Scientist: This site on a Streptomyces anti-sigma factor antagonist mixes greasy side chains with acids, arginines and small polar groups. A binder has to cover the nonpolar parts without leaving a charge buried and unpaired.

The target is: MPSARSEAYGNAYAYVVDGFTVIELHGEIDLVTAARAGPLLDAALTCPAPRVIVDLRPTAFFDCSALTLLCRSRRRALENDGRFALVCARPWHLRILRTAGLSTLLHPQATVEAVLGGGLLHPGA

The starting 64-residue minibinder is: MSRIEVAAYLIKLAGQRRRGQRLSDEEVEEGREYLRSLGLTSPEEIIEAADEWMREVIARRRAR

Modelled complex:
């Protein structure tokens, strides 16, 4: 695959689909690896009306640094009149989000397709 | 599990997975007590405070 279609910064990989920048977080996302993902997220979030999806499906583990990154990214996207969505499907990860009180804030979806309206719900209608 | 207890758990889990920087049970409990002392009710603020605590603990270990 051409490297111009995807970019990597540490454990973070980005690609674009339907006007959304999808940022995949791979492996263990802790203080160090979350910080390494920062430049990719900053680039995606600082444009006008950013449209960002963070995908945790390839994530094996995350801690409070990862959760902080998600919360701040959502806030930045909304502050710039953009959109933020989270893809998270592992039951243990969903339980952590729910118990921490973040599910109502982050609204995790099962797949990127569900966010784009190709899965569980269709956008706009 | 309360949101503060989830945050303390995440601090402990991060410490257990870090090479050479595991948090002791005492450090995790100190973090939990600190988070409780802040009186936060917002899930976002609690998680961000937990992250800040973890970073401070790690920074202290690197200081002379």
């Amino acid at each position: 695959m051409p490297s111009a279609r995807s970019e990597a910064y540490g454990n973070a990989y980005a690609y674009v689909v339907d006007g959304f920048t999808v940022i995949e977080l791979h492996g263990e996302i802790d203080l160090v690896t979350a910080a390494r993902a920062g430049p990719l997220l900053d680039a995606a979030l600082t444009c006008p009306a950013p449209r960002v999806i963070v995908d945790l499906r390839p994530t094996a583990f995350f801690d409070c640094s990862a959760l902080t990154l998600l919360c701040r990214s959502r806030r930045r996207a909304l502050e710039n009149d953009g959109r933020f969505a989270l893809v998270c499907a592992r039951p243990w990860h969903l339980r952590i989000l729910r118990t921490a009180g973040l599910s109502t804030l982050l609204h995790p979806q099962a797949t990127v397709e569900a966010v784009l309206g190709g899965g569980l719900l269709h956008p706009g209608a | 599990m309360s949101r503060i207890e989830v945050a303390a758990y995440l601090i402990k889990l991060a410490g257990q997975r870090r090479r050479g920087q595991r948090l002791s049970d005492e450090e995790v409990e100190e973090g939990r007590e600190y988070l409780r002392s802040l009186g936060l009710t917002s899930p976002e603020e609690i998680i961000e405070a937990a992250d800040e605590w973890m970073r401070e603990v790690i920074a202290r270990r690197r200081a002379r």

How do they meet?

Colleague: The structures are computed, and so is every effect on binding; nothing is measured. The binder's helix 1 lies against target F61, D63, C64, W92, T99 and A100, with its R17 pairing with target E28. Helix 3 covers target C64, S65, L67 and T68, and its E44 and E48 pair with target R75. Each step mutates the parent, the best design so far.

Scientist: How would you describe the impact of the binder mutation R3→L?

Colleague: Strongly negative, the prediction says. Near the start of helix 1, leucine touches target A100 just as arginine did, but binder L13 loses target F61. The helix may shift, though the contacts hardly explain so large a drop.

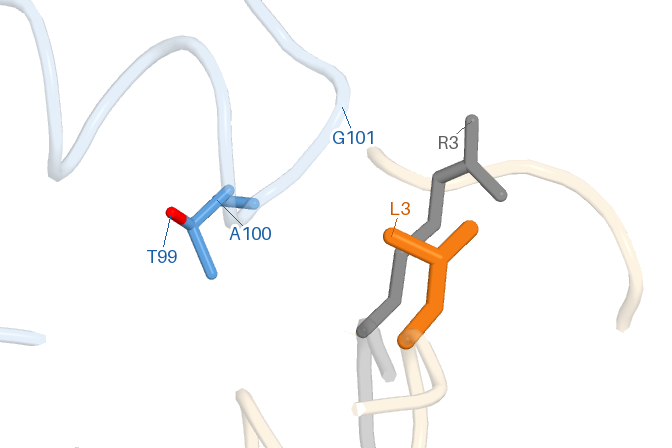
R3→L beside target T99, A100 and G101, with the old side chain gray, the new one orange and target residues blue. Here and below, any dashes link polar atoms that lie close in one sampled model; a bond that most other predictions lack is treated as absent in the text.

Scientist: I'm deciding whether to order R17→Y/P43→Y/I47→F/D51→M. Does it bind better or worse than the parent?

Colleague: Far worse in the prediction, with no reliable placement on the target. The mutations remove R17's salt bridge to target E28 and D51's hydrogen bond to target S65, and put rings where P43 met target G101 and L102 and I47 met C64 and L67. Any of these could be responsible.

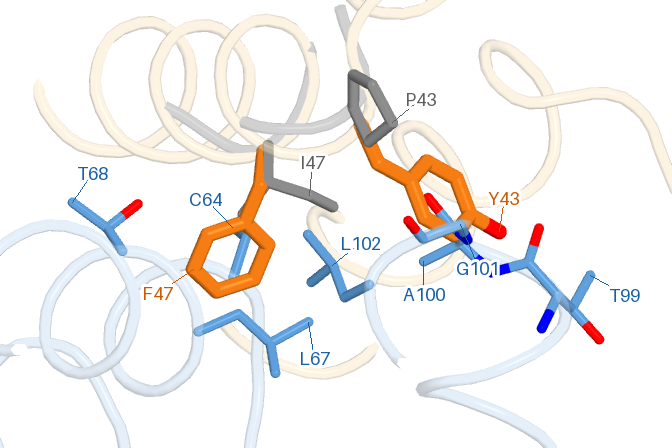
I47→F and P43→Y laid onto the parent's pose, near target C64, L67, G101 and L102.

Scientist: Tighter or looser after L10→E/L13→F/I47→H?

Colleague: Much looser, by prediction, and the binding mode is uncertain. Binder L10 lay against target D63 and C64, so glutamate might bring acid against acid. Histidine also makes position 47 more polar, and phenylalanine adds bulk where L13 met target F61. Their effects can't be separated.

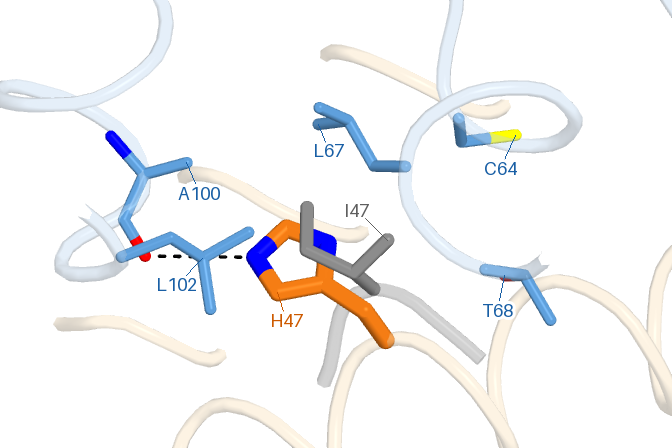
I47→H near target C64, L67 and T68.

Scientist: What is the impact of R3→P/I11→V/R19→P?

Colleague: Positive, as modelled, so this becomes the parent. P3 keeps target A100, V11 only grazes target C64, as I11 did, and loop position 19 has no lasting contact either way. Elsewhere, binder R18 gains a salt bridge to target D30 and R55 a hydrogen bond to target S65, while A50 leaves target C64. Prolines restrict the backbone and might steady the helix start and loop, but no single mutation can take the credit.

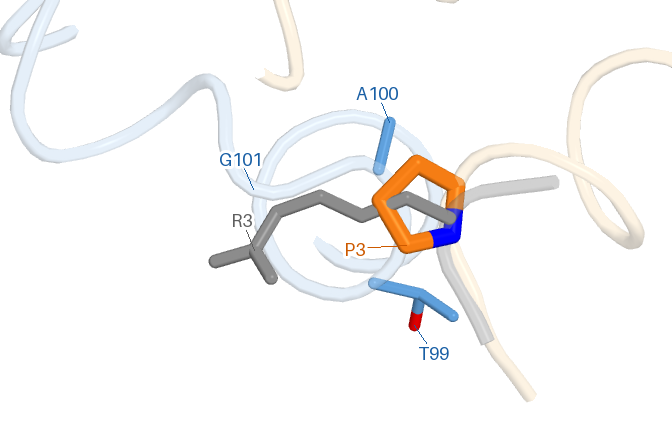
R3→P beside target T99, A100 and G101.

Scientist: Would I47→A be a better or worse one to order?

Colleague: Far worse; predicted binding drops sharply. Isoleucine in helix 3 rested against target C64 and L67. Alanine reaches neither and shows only a backbone hydrogen bond to target T68, which probably cannot repay the lost nonpolar packing.

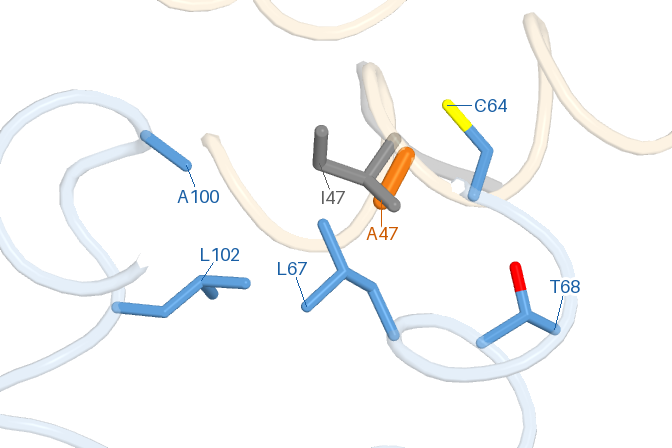
I47→A near target C64, L67 and T68.

Scientist: Tighter or looser with L10→A?

Colleague: Much looser, we would expect. In this parent, L10 touches target D63, C64 and I96, whereas alanine just brushes C64. Binder P3 also loses target A100, and L13 loses target F61. That suggests leucine seats helix 1 as a whole.

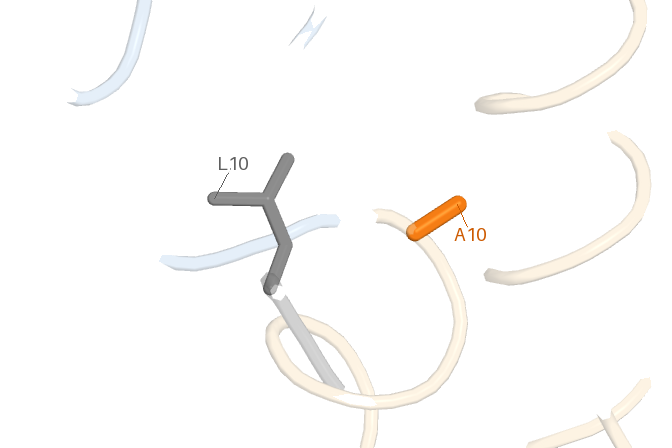
L10→A, with the old binder laid onto the new pose and no target residue near enough to draw.

Scientist: How would you rate P43→L/E44→I/D51→Y/R55→D?

Colleague: Strongly negative in the prediction, which finds no dependable pose. All lie in helix 3. Isoleucine cannot keep E44's salt bridge to target R75, both D51 and R55 hydrogen-bonded to target S65, and leucine is bulkier than the proline beside target G101. Losing several polar partnerships at once is a plausible cause.

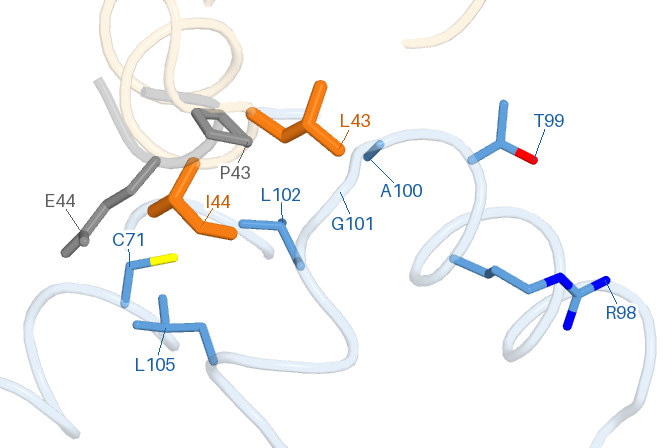
E44→I and P43→L laid onto the parent's pose, near target C71, G101, L102 and L105.

Scientist: If I order P3→M/L13→Y/Q21→W/E48→D, do I get better or worse binding?

Colleague: Far worse, by prediction, and the complex is too uncertain to read. Large side chains replace P3 at target A100, L13 at target F61, and Q21, which hydrogen-bonded to target D30. Aspartate shortens the acid that reached target R75. Crowding or lost reach could each contribute.

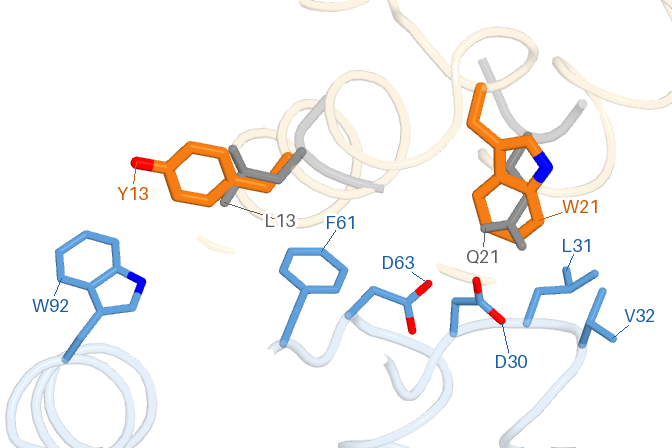
Q21→W and L13→Y near target D30, V32, F61 and W92.

Scientist: Tighter or looser after R55→Y?

Colleague: Looser, as computed. Tyrosine still touches target L31 from helix 3, but arginine's hydrogen bond to target S65 goes, and binder M54 loses its own contact with that leucine. A flexible chain with a polar tip seems to suit this spot better than a rigid ring.

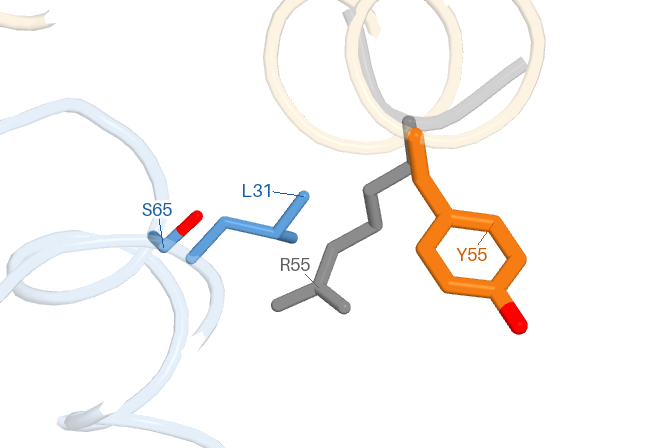
R55→Y beside target L31 and S65.

Scientist: What does D51→V do to binding?

Colleague: The predicted effect is strongly negative. Aspartate sat against target C64, S65 and T68 and hydrogen-bonded to S65; valine keeps only C64. Binder R55 also loses its bond to S65, while L10 and L13 lose target D63 and F61, respectively. The small acid appears to help position both helices.

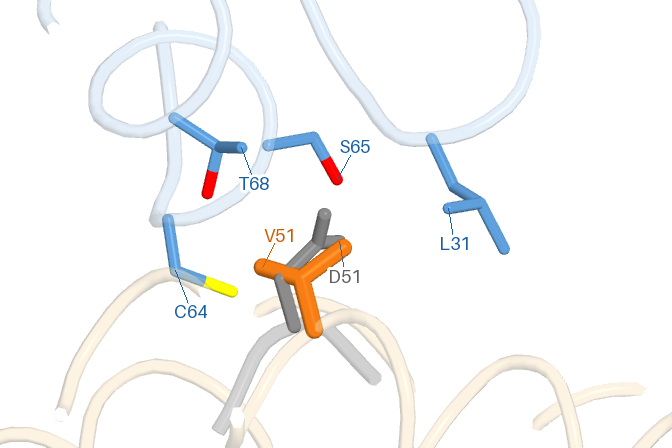
D51→V near target C64, S65 and T68.

Scientist: I'm considering I47→V/D51→E/E52→A. Better or worse than the parent?

Colleague: Far worse, the prediction says. Valine keeps target C64 and L67 and adds T68. Glutamate trades target C64 for L31, and neither it nor binder R55 hydrogen-bonds to target S65. Alanine gives up E52's salt bridge to target R72. Even conservative mutations may upset the geometry here.

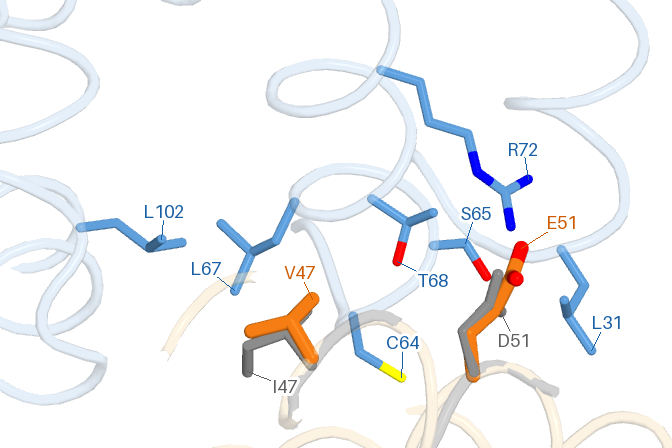
D51→E and I47→V near target L31, C64, S65, L67 and T68.

Scientist: And E5→D/Q21→E/I47→V/D51→E, tighter or looser?

Colleague: Much looser, as modelled. Position 5 has no stable contact either way, and E21 loses glutamine's hydrogen bond to target D30, perhaps through repulsion. V47 and E51 stay against the target, and binder E48 gains a salt bridge to target R72, but both hydrogen bonds to target S65 vanish again. That casts suspicion on the shared pair of mutations without singling out either.

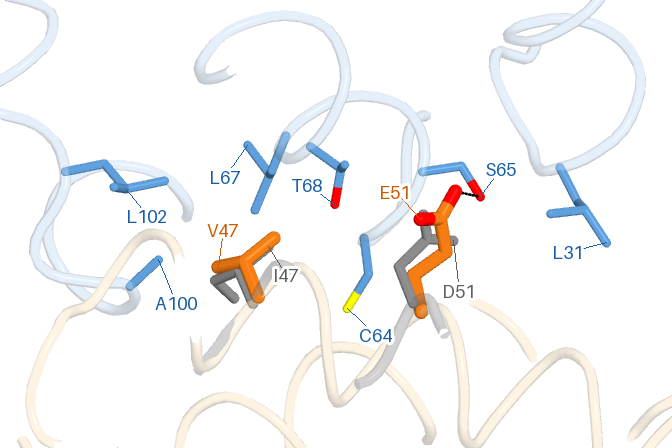
D51→E and I47→V among target L31, C64, S65, L67 and T68.

Scientist: How would you describe the impact of L13→K?

Colleague: Positive, the prediction says, and it is carried forward. Lysine still lies against target F61, and binder R18 gains contact with target V32. Lysine's methylenes can cover a ring while its charge stays in water, which may suit this part of helix 1, though the contacts explain the gain only partly.

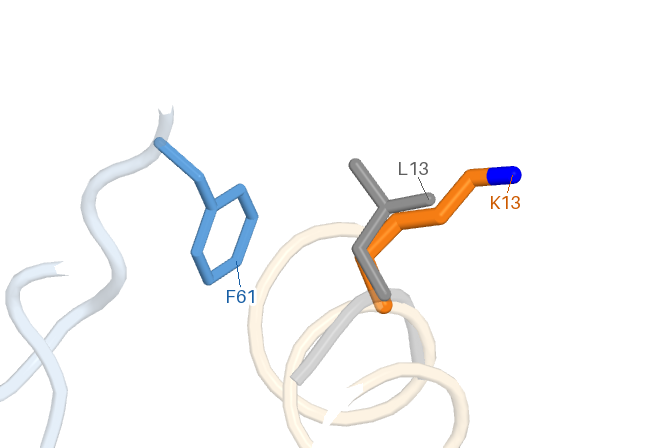
L13→K beside target F61.

Scientist: Is S42→D better or worse as something to order?

Colleague: Neither; predicted binding is about the same, so the parent stays. This loop position just before helix 3 makes no lasting contact as serine or aspartate. Binder M1 picks up target T99, to no evident benefit.

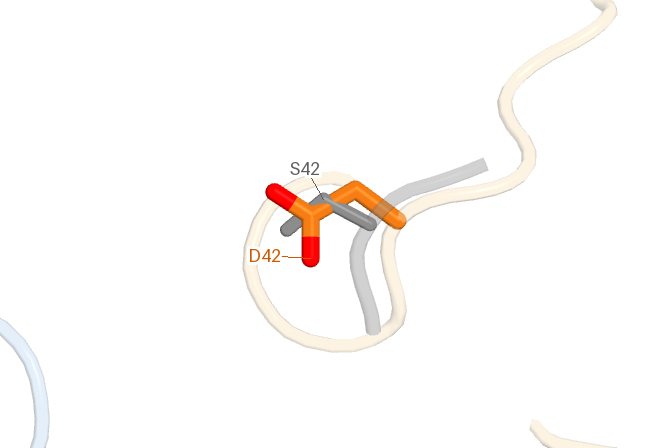
S42→D, with no target residue near enough to draw.

Scientist: Tighter or looser after L10→W/E48→D/I58→Y?

Colleague: Much looser by prediction, with no trustworthy pose. Tryptophan may overfill leucine's space against target D63, C64 and I96. Aspartate may fall short of target R72 and R75, both paired with E48 in this parent. I58 only skimmed target L31, and tyrosine's share is unknown.

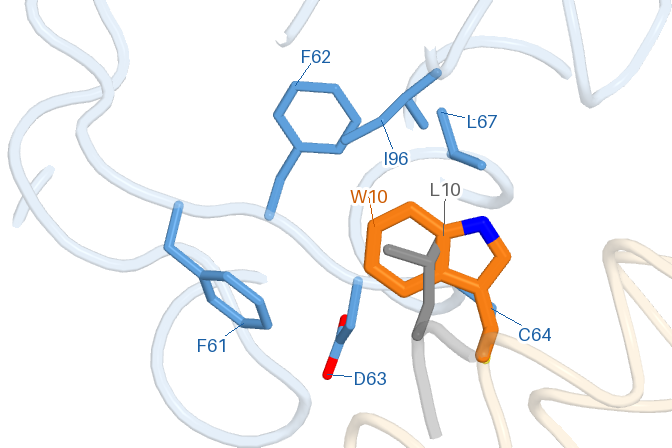
L10→W near target F61, D63, C64 and I96.

Scientist: What is the effect of P3→N/A7→S/R18→V/I47→V?

Colleague: Strongly negative, as computed. N3, S7 and V47 keep their predecessors' contacts, but V18 gives up target V32 and the salt bridge to target D30. Binder Y9 and A14 lose target W92 and F61, respectively, although D51 gains a hydrogen bond to target T68. The missing arginine is a plausible cause, but valine at 47 has also accompanied other predicted drops.

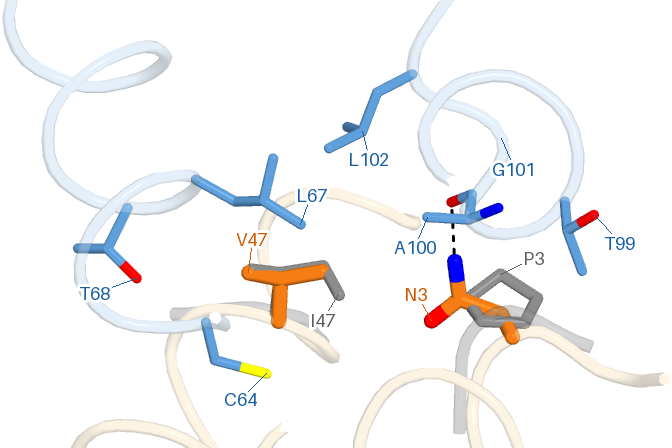
I47→V and P3→N near target C64, L67, T99 and A100.

Scientist: Would ordering Q21→L/G31→L/W53→F/M54→Q get me better or worse binding?

Colleague: Better; predicted binding improves, and this becomes the parent. Loop residue Q21 had only glancing contacts by now, whereas leucine settles against target D30 and L31. Q54 keeps methionine's contact with target L31. The binder's own positions 31, in helix 2, and 53 make no lasting target contact, so any effect may come through its fold. Better loop packing is a reasonable guess, but it isn't isolated.

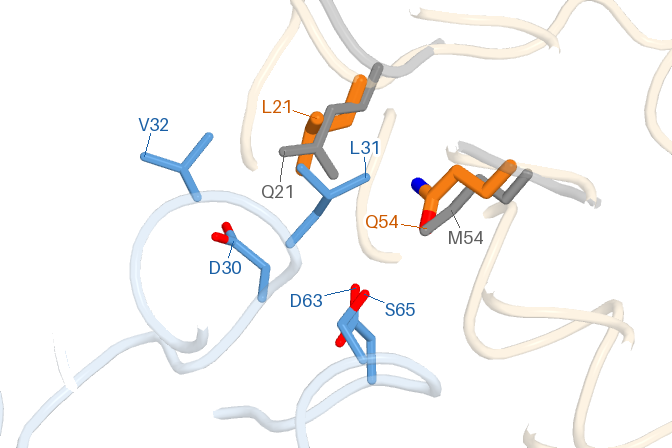
Q21→L and M54→Q near target D30, L31 and V32.

Scientist: Tighter or looser with L10→A/L21→Q/A50→V/Q54→L?

Colleague: Much looser, we would expect, and no pose is convincing. The mutations undo the leucine at 21, enlarge A50 against target C64 and make position 54 nonpolar beside target L31. L10→A was already strongly unfavorable alone, so it could suffice here.

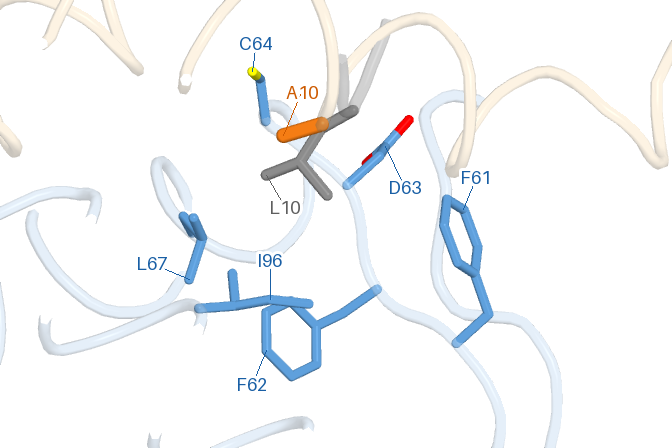
L10→A laid onto the parent's pose, near target D63, C64 and I96.

Scientist: How would you describe the impact of L10→A/R17→E/E44→N?

Colleague: Strongly negative in the prediction. A10 keeps target D63 but loses C64 and I96. E17 leaves target F61 and sets a like charge beside target E28. N44 still touches target C71 and L105 but has no salt bridge to R75. Each looks costly, and binder E48's added pairing with target R72 doesn't make up for them.

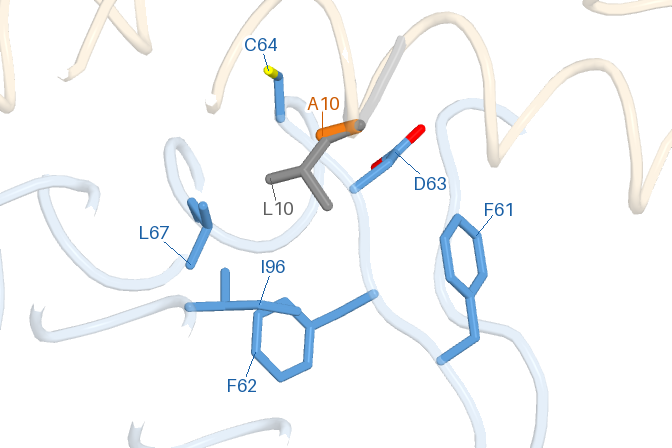
L10→A near target F61, D63, C64 and I96.

Scientist: Which design comes out best overall?

Colleague: The one carrying R3→P/I11→V/L13→K/R19→P/Q21→L/G31→L/W53→F/M54→Q. Its predicted binding is far better than the start's, and its modelled interface is confident.

Its sequence is: MSPIEVAAYLVKKAGQRRPGLRLSDEEVEELREYLRSLGLTSPEEIIEAADEFQREVIARRRAR

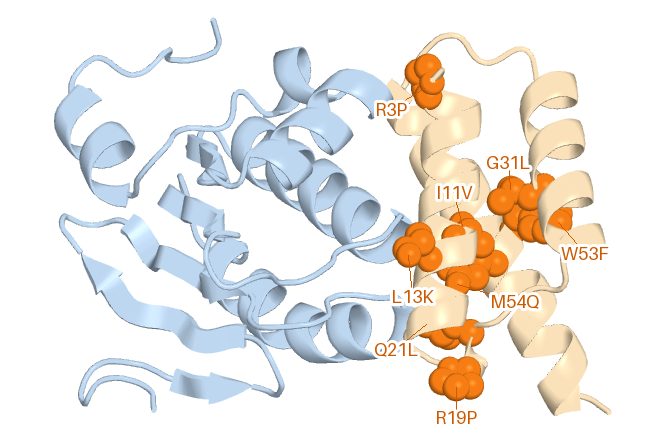
The whole final complex, with the target pale blue, the binder pale orange and side chains that differ from the start as orange spheres.

Scientist: So what does this target want from a binder?

Colleague: The predictions favor medium-sized nonpolar side chains around target C64: leucine at binder position 10, also reaching target I96, and isoleucine at 47, reaching target L67. Beside them they favor aspartate at 51, hydrogen-bonded to target S65. Single mutations support all three, as they do lysine over leucine at 13, against target F61, and arginine over tyrosine at 55, against target L31.

The evidence for the rest comes from combined mutations. It favors binder R17 and R18 facing target E28 and D30, E44 and E48 facing target R75, proline at 3 by target A100, and leucine at 21 by target D30 and L31.

The predictions argue against alanine at 10 or 47, valine at 51 and leucine at 3. Less directly, they discourage lengthening the acid at 51, crowding aromatic rings into close-fitting positions, and placing acids opposite the target's own.